User: The target is a phosphopantetheine attachment site protein from Bacteroidia, possibly a single domain: MDLKEFIEKFAEVIEVEDIESLNGDTDFRDLDEWSSLSVMLLVAFFDEEFEKEIGDSAIKECSTIEDLYKIAIG

The starting nanobody is: QVQLVESGGGMVQPGGSLRLSCAASGFTSPTSIDSWVRRAPGKGPEWVSTILASRGLIDYADSVKGRFTISRDNAKNTLYLQMNSLKPEDTALYYCAKISISKHRLHHYWGQGTQVTVSS

Co-folded model of the target and the binder:
């Protein structure tokens, strides 16, 4: 999976309306759609799409969508 | 077909307790994210609590922390909300909601709600 595809899947999970505005440098916490449950959504996303058990602490260390992508493919 | 049915609501005095249940049928995925959302008279929806039971992750709205406890019994496919130290401002229609994640989609499911009334 390349970064463009990851961004599209991320946008689906977080329910971002303007997918075209996203790129790897986007700080995902600055998104209007970012909510208090977003960490749980990302954890479930990694479990379902990448079969990786990522902890919420690892997500808290990330700032950009590309940071999350590097964990997904790593 | 997925159905969510809430129960356990009722009338209770301030300081009382109630336990809400949300029974799910037609859905058995352990990776779902389950929430309670409430709607007080004349107001929009207010998030109460969320659980990702497969990973033991739980969060609460500040207004209910320390008073409410969310849990899930996976064997019964039932979501619970234990509500203690109830206040009149907790009066609302309480909905359970479920999010399931597939490879390409989120699926959102809602119950019809159960009424909680806290009044002298």
């Amino acid at each position: 999976m390349d970064l463009k595809e990851f961004i599209e899947k991320f946008a689906e999970v977080i329910e971002v309306e303007d997918i075209e505005s996203l790129n790897g440098d986007t700080d995902f916490r600055d998104l209007d759609e970012w909510s208090s449950l977003s960490v749980m959504l990302l954890v479930a996303f990694f479990d379902e799409e990448f079969e990786k058990e990522i902890g919420d602490s690892a997500i808290k260390e990330c700032s950009t969508i590309e940071d999350l992508y590097k964990i997904a493919i790593g | 077909q997925v159905q969510l049915v809430e129960s356990g609501g009722g009338m209770v005095q301030p300081g009382g307790s109630l336990r809400l249940s949300c029974a799910a049928s037609g859905f058995t995925s352990p990776t779902s994210i389950d929430s309670w959302v409430r709607r007080a008279p004349g107001k929009g929806p207010e998030w109460v609590s969320t659980i990702l039971a497969s990973r033991g992750l739980i969060d609460y709205a500040d207004s209910v922390k320390g008073r409410f406890t969310i849990s899930r019994d996976n064997a019964k496919n039932t979501l619970y909300l234990q509500m203690n130290s109830l206040k009149p401002e907790d009066t609302a229609l309480y909905y359970c909601a479920k999010i399931s994640i597939s490879k390409h989609r989120l699926h959102h499911y809602w119950g019809q709600g159960t009424q909680v009334t806290v009044s002298s």

Where do they meet?

Expert: The site is mostly helical, with hydrophobic target residues V13, M40, L41, V43, A44 and F45 bordered by acidic E12, E15, D47, E48 and E53. All structures and binding effects here are computed from modelled interfaces rather than measured. Numbering is sequential, without an antibody scheme.

User: What do I51Y, R55L and D59I do in CDR2?

Expert: They are predicted to weaken binding, so the starting design remains the baseline. R55 forms a salt bridge with target D47 and a hydrogen bond to the target's I54 backbone. Leucine's side chain can do neither, a plausible cost, though the new pose is uncertain.

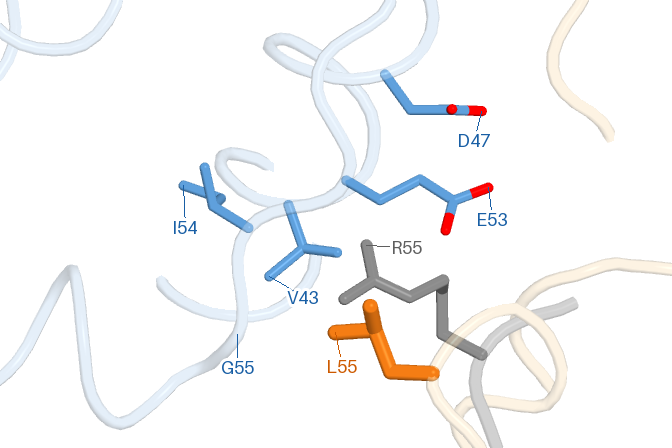
R55L near target D47, E53 and I54, with the old side chain gray, the new one orange and target residues blue. The close-ups each come from a single predicted structure, whose polar contacts are dashed; only those that persist from model to model count as bonds in the text.

User: And I33W in CDR1 with I101R in CDR3?

Expert: This pair is expected to hurt. I33 rests against target M40 and L41, and I101 against target A44. No reliable pose emerges, but extra bulk and charge may suit this hydrophobic patch poorly.

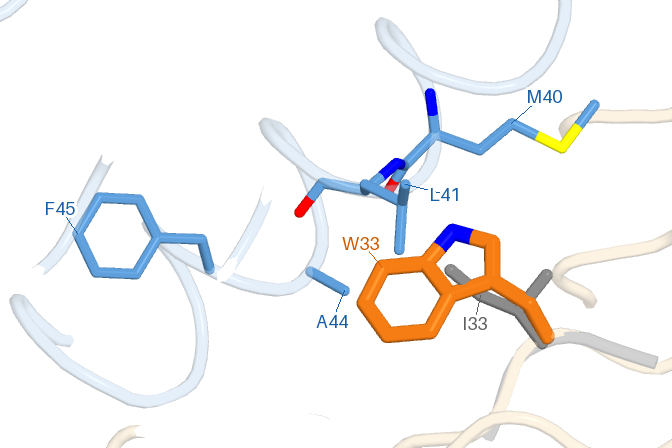
I33W, overlaid on the earlier pose, near target M40, L41 and A44.

User: What about L52I, L57Y, I99H and S102K?

Expert: Predicted binding is weaker. Both CDR2 leucines contact target M40 and V43, while the two CDR3 positions only graze the target. Reshaping the leucines may spoil their fit, though the new contacts are unresolved.

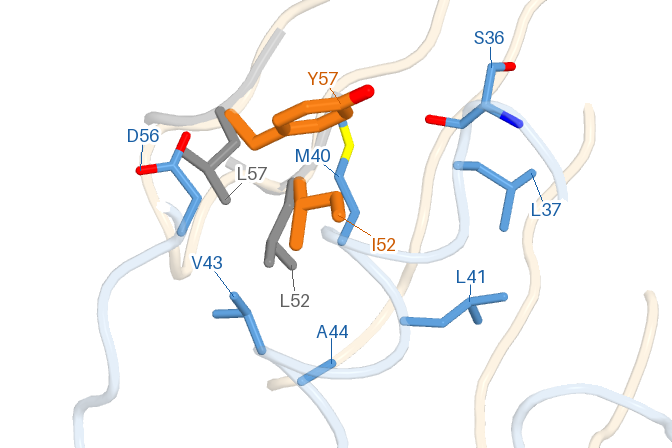
L57Y and L52I, overlaid on the earlier pose, near target M40 and V43.

User: How about L52F, L57Y and S102T?

Expert: This design also underperforms in silico and cannot be placed reliably. Aromatic rings replace both leucines over target M40 and V43. L57Y is shared with the previous design, making it a suspect, but it is never tested alone.

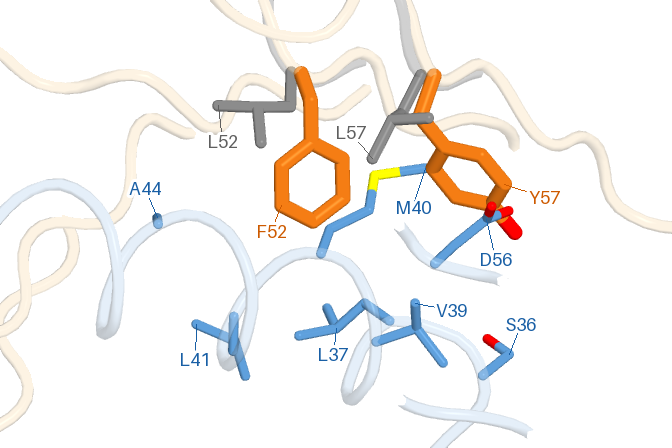
L57Y and L52F, overlaid on the earlier pose, near target M40 and A44.

User: What happens with L106T and H108R in CDR3?

Expert: They are predicted to strengthen binding and enter the baseline. Position 106 trades contact with target V13 and E15 for a backbone hydrogen bond to target E12. Where H108 hydrogen-bonds to target E15, R108 forms a salt bridge and also bonds to the target's V13 backbone. A long, positive side chain seems suited to this acidic edge, although either substitution could contribute.

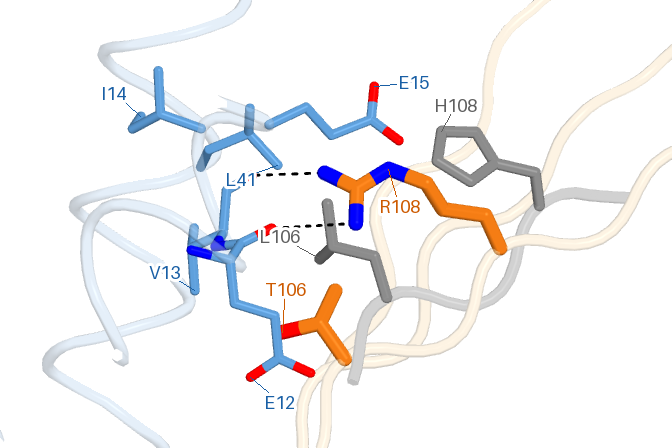
L106T and H108R near target E12, V13 and E15.

User: And R105H with R108I?

Expert: The pair is predicted to be harmful. R105 only brushes target E12 here, so losing R108's salt bridge to target E15 is the likelier cause, though there is no dependable pose to check.

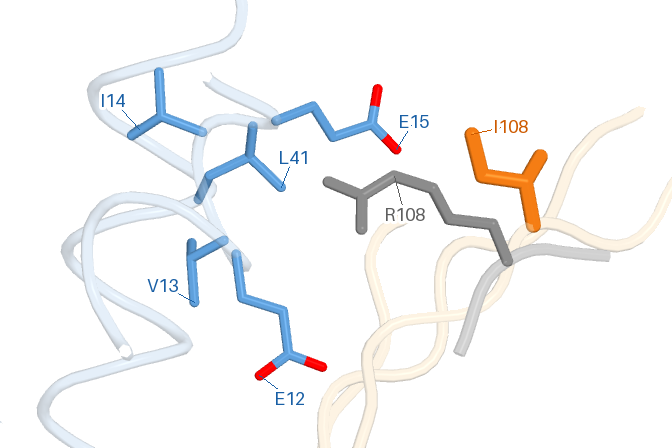
R108I near target V13 and E15.

User: What do P30G, T31I and I33V do in CDR1?

Expert: They outperform the baseline in silico and are carried forward. I31 gives up threonine's hydrogen bond to target E48 and lies against target A44, D47 and E48. The smaller V33 keeps target L41 but loses M40 and A44, and G30 hardly reaches the target. Elsewhere, binder K103 gains a hydrogen bond to the target's E48 backbone. The loop may settle better, but no single substitution can be credited.

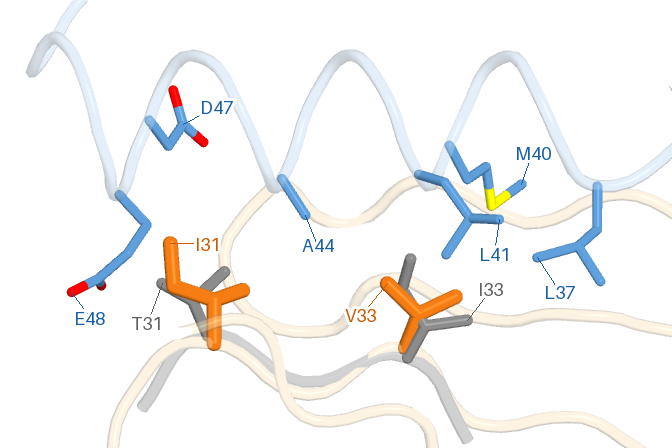
I33V and T31I near target L41, A44, D47 and E48.

User: How about L57V with R108E?

Expert: Predicted binding is much weaker, with no trustworthy pose. Glutamate puts a negative charge where arginine pairs with target E15, probably causing repulsion. The shorter valine may also fall short of target M40 and V43.

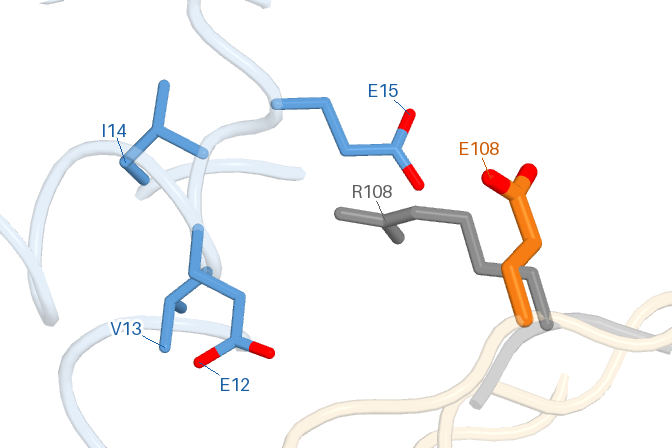
R108E near target E12 and E15.

User: And S100V, H107D and R108H?

Expert: These are expected to hurt. H108 hydrogen-bonds to target E15 but lacks arginine's salt bridge and its bonds to the target's E12 and V13 backbone. Binder R105 also loses the salt bridge it makes to target E12 in this baseline. Positions 100 and 107 have no lasting contact before or after.

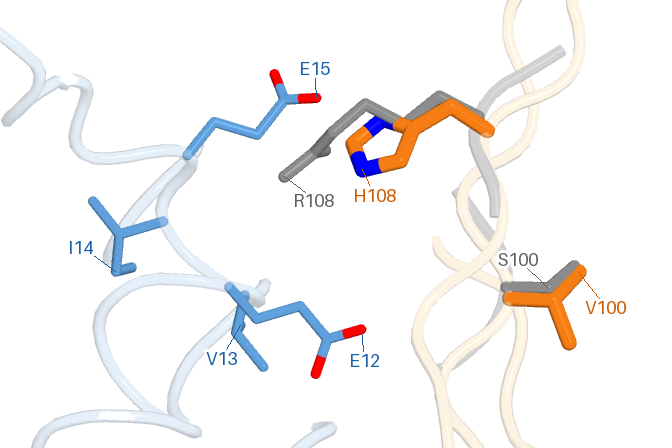
R108H and S100V with target E12, V13 and E15.

User: What about I51D, L52N, S54N and S102T?

Expert: They are predicted to weaken binding greatly. Of these positions, only L52 has substantial contact, against target V43 and A44. Polar asparagine probably suits that surface poorly, and D51 might disturb CDR2, but the resulting pose is unclear.

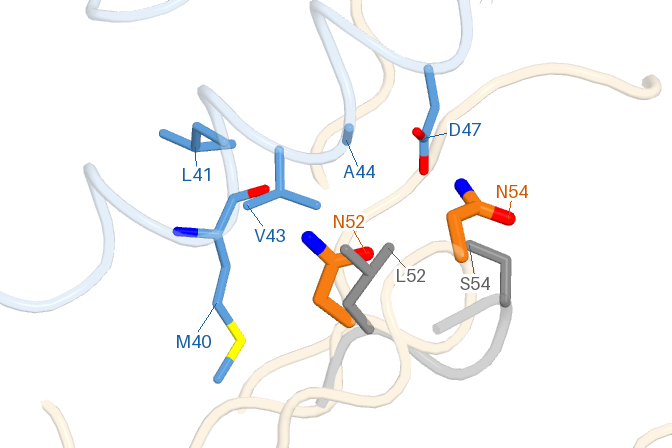
L52N and S54N, overlaid on the earlier pose, near target V43 and A44.

User: What follows from L52F, I99V and R105S?

Expert: The design underperforms in silico. F52 adds contact with target M40 and V99 keeps target L41, but S105 loses the salt bridge to target E12. Binder L57, I101 and K103 each lose some packing, so the ring may gain its contact at other residues' expense.

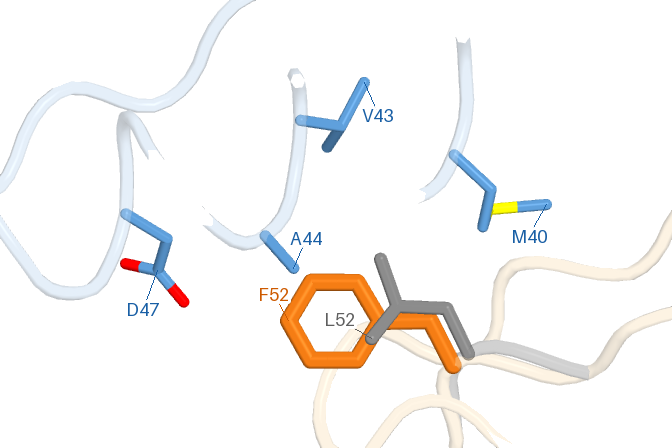
L52F near target M40, V43 and A44.

User: And V33T, R55Y and R108I?

Expert: Together they are predicted to be very harmful. Y55 hydrogen-bonds to target D47 but gives up arginine's salt bridges to D47 and E53. I108 has no stable contact, and position 33 moves from target L41 to M40. Losing charge pairing at both acidic edges is a likely explanation.

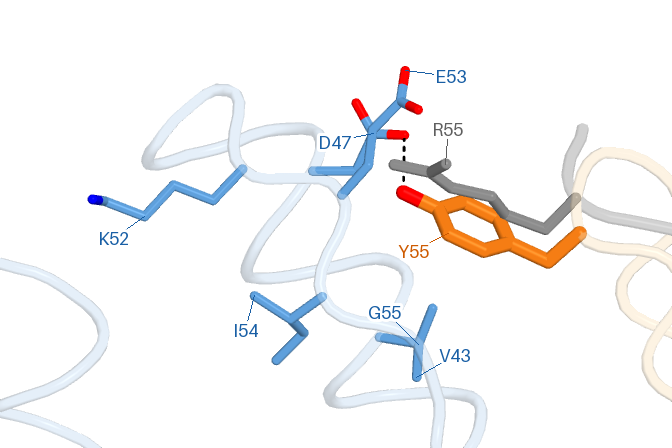
R55Y near target V43, D47 and E53.

User: How do S100V, R105G, T106L and R108H fare?

Expert: Predicted binding is weaker. Positions 106 and 108 revert to their starting residues, losing hydrogen bonds to target E12 and V13 and the salt bridge to target E15, which probably undoes the earlier gain. G105 drops the salt bridge to target E12, and V100 stays off the interface.

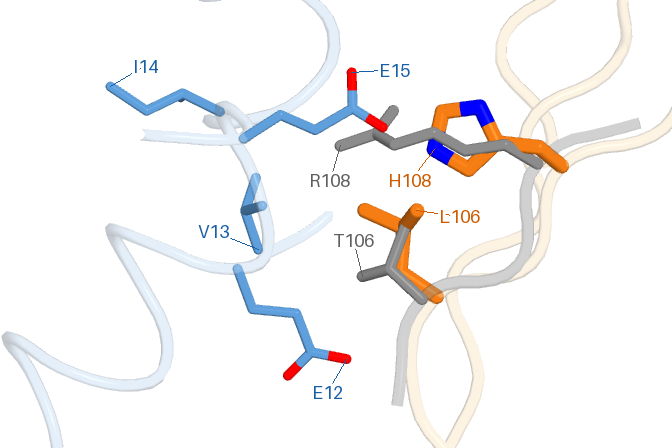
R108H and T106L near target E12, V13 and E15.

User: What about L57V, I58M, D59W and I101N?

Expert: They are expected to hurt badly. I101 nestles among target V13, L41, A44 and F45, where asparagine would probably bury a polar group unfavorably. With no reliable pose, the CDR2 substitutions near target M40 remain suspects too.

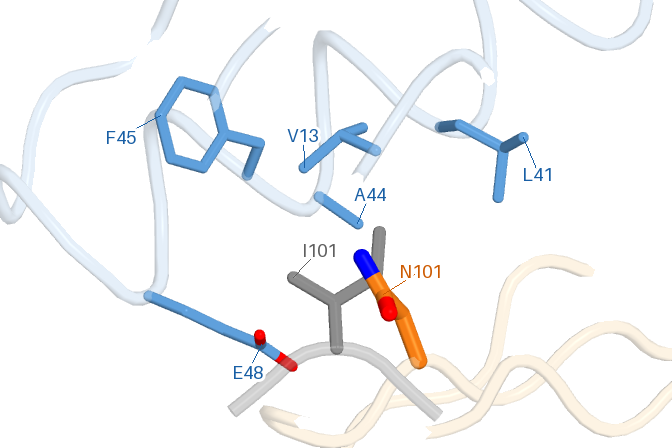
I101N near target V13, L41, A44 and F45.

User: And T50Y with R108N?

Expert: The pair is predicted to be harmless but brings no gain, so the baseline stays. The pose shifts: Y50 reaches target V43 as well as M40, and binder framework residue W47 gains a backbone hydrogen bond to target S36. These gains may offset the loss of R108's bonds and I31's contacts.

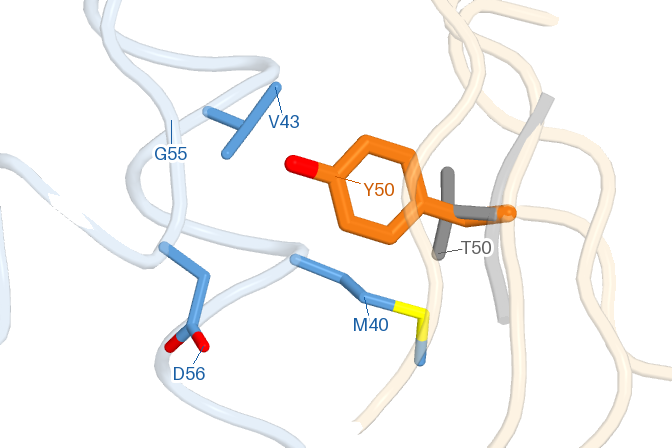
T50Y near target M40 and V43, with the old binder overlaid on the new pose.

User: What do I31T, D34E and H107Y do?

Expert: Predicted binding is about unchanged, and they are not kept. T31 retains target A44 and recovers its hydrogen bond to target E48, perhaps balancing isoleucine's broader contact. Positions 34 and 107 make no persistent contact either way.

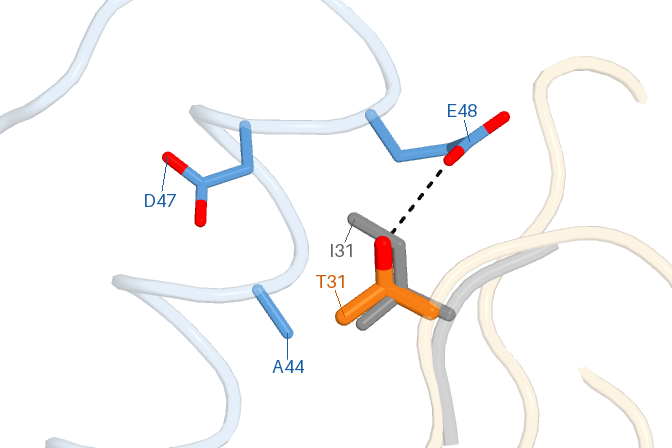
I31T near target A44, D47 and E48.

User: How about R55K with K103L?

Expert: This is predicted to weaken binding. K55 preserves the salt bridges to target D47 and E53, whereas L103 loses lysine's hydrogen bonds to the target's E48 and E49 backbone. That points toward position 103 without isolating it, and binder R105 also loses its pairing with target E12.

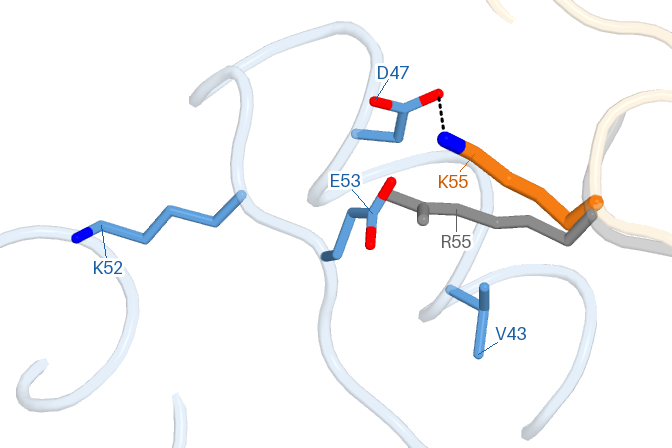
R55K near target D47 and E53.

User: And I58L, I101L, S102R and R108Y?

Expert: The design underperforms in silico by a wide margin. L101 loses target L41, suggesting that shape matters as well as hydrophobicity. Y108 still bonds to the target's V13 backbone but cannot form the salt bridge to target E15. Positions 58 and 102 remain marginal.

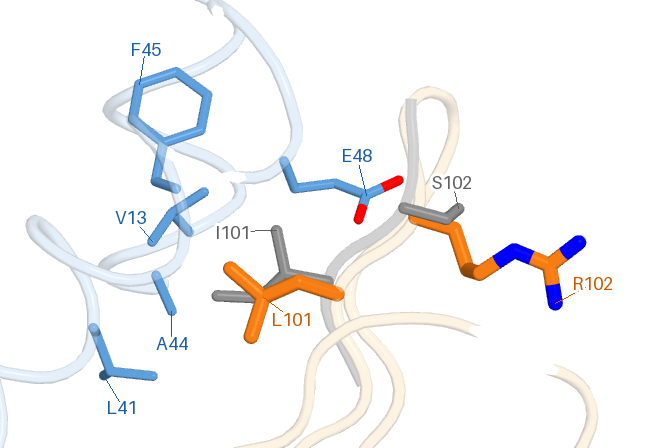
I101L and S102R near target V13, L41, F45 and E48.

User: What about T28I, S100V, R105G and H107Y?

Expert: They are predicted to be helpful and join the baseline. Positions 28, 100 and 107 have no stable target contact before or after, and G105 gives up the salt bridge to target E12. Binder R55 and T106 gain contact with target V43 and V13, respectively. The contacts do not readily explain the improvement, though a change in loop shape might.

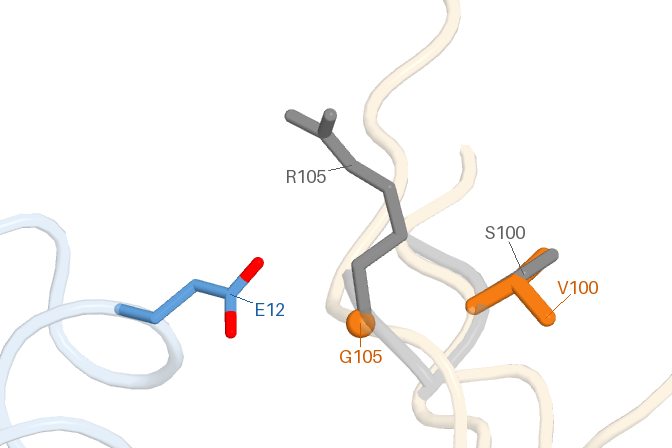
R105G and S100V with target E12.

User: Which design is best overall?

Expert: That last one, whose predicted binding is far stronger than the start's, with moderate confidence in the modelled interface. It carries T28I, P30G, T31I, I33V, S100V, R105G, L106T, H107Y and H108R.

Its sequence is: QVQLVESGGGMVQPGGSLRLSCAASGFISGISVDSWVRRAPGKGPEWVSTILASRGLIDYADSVKGRFTISRDNAKNTLYLQMNSLKPEDTALYYCAKIVISKHGTYRYWGQGTQVTVSS

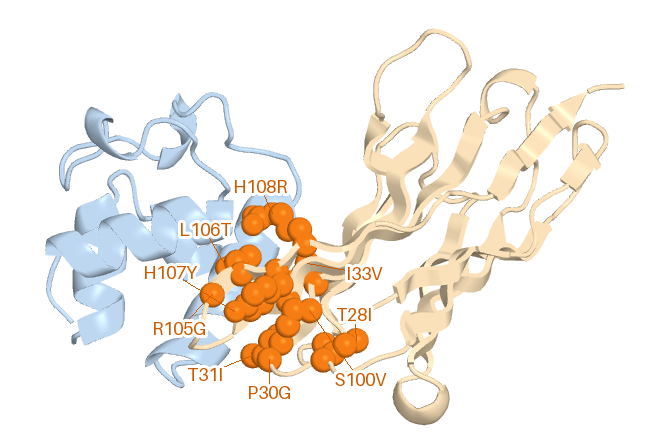
The final complex, with the target pale blue, the binder pale orange and side chains that differ from the start as orange spheres.

User: What does this target want from a binder?

Expert: The predictions favor an aliphatic center flanked by positive charges, though every design changes several positions at once. Binder I101 fits among target V13, L41, A44 and F45, supported by binder V33 and I99. Binder L52 and L57 cover target M40, V43 and A44, while position 31 appears to accept isoleucine or threonine.

At the edges, binder R55 pairs with target D47 and E53, and binder R108 with target E15. Binder K103 bonds to the target's E48 backbone, and binder T106 uses its own backbone to bond to target E12. The salt bridge from binder position 105 appears dispensable.

The predictions disfavor designs with polar or reshaped side chains at binder positions 52, 57 and 101, or without positive charge at 55, 103 or 108. Losing R108 is tolerated only alongside T50Y, in a shifted pose.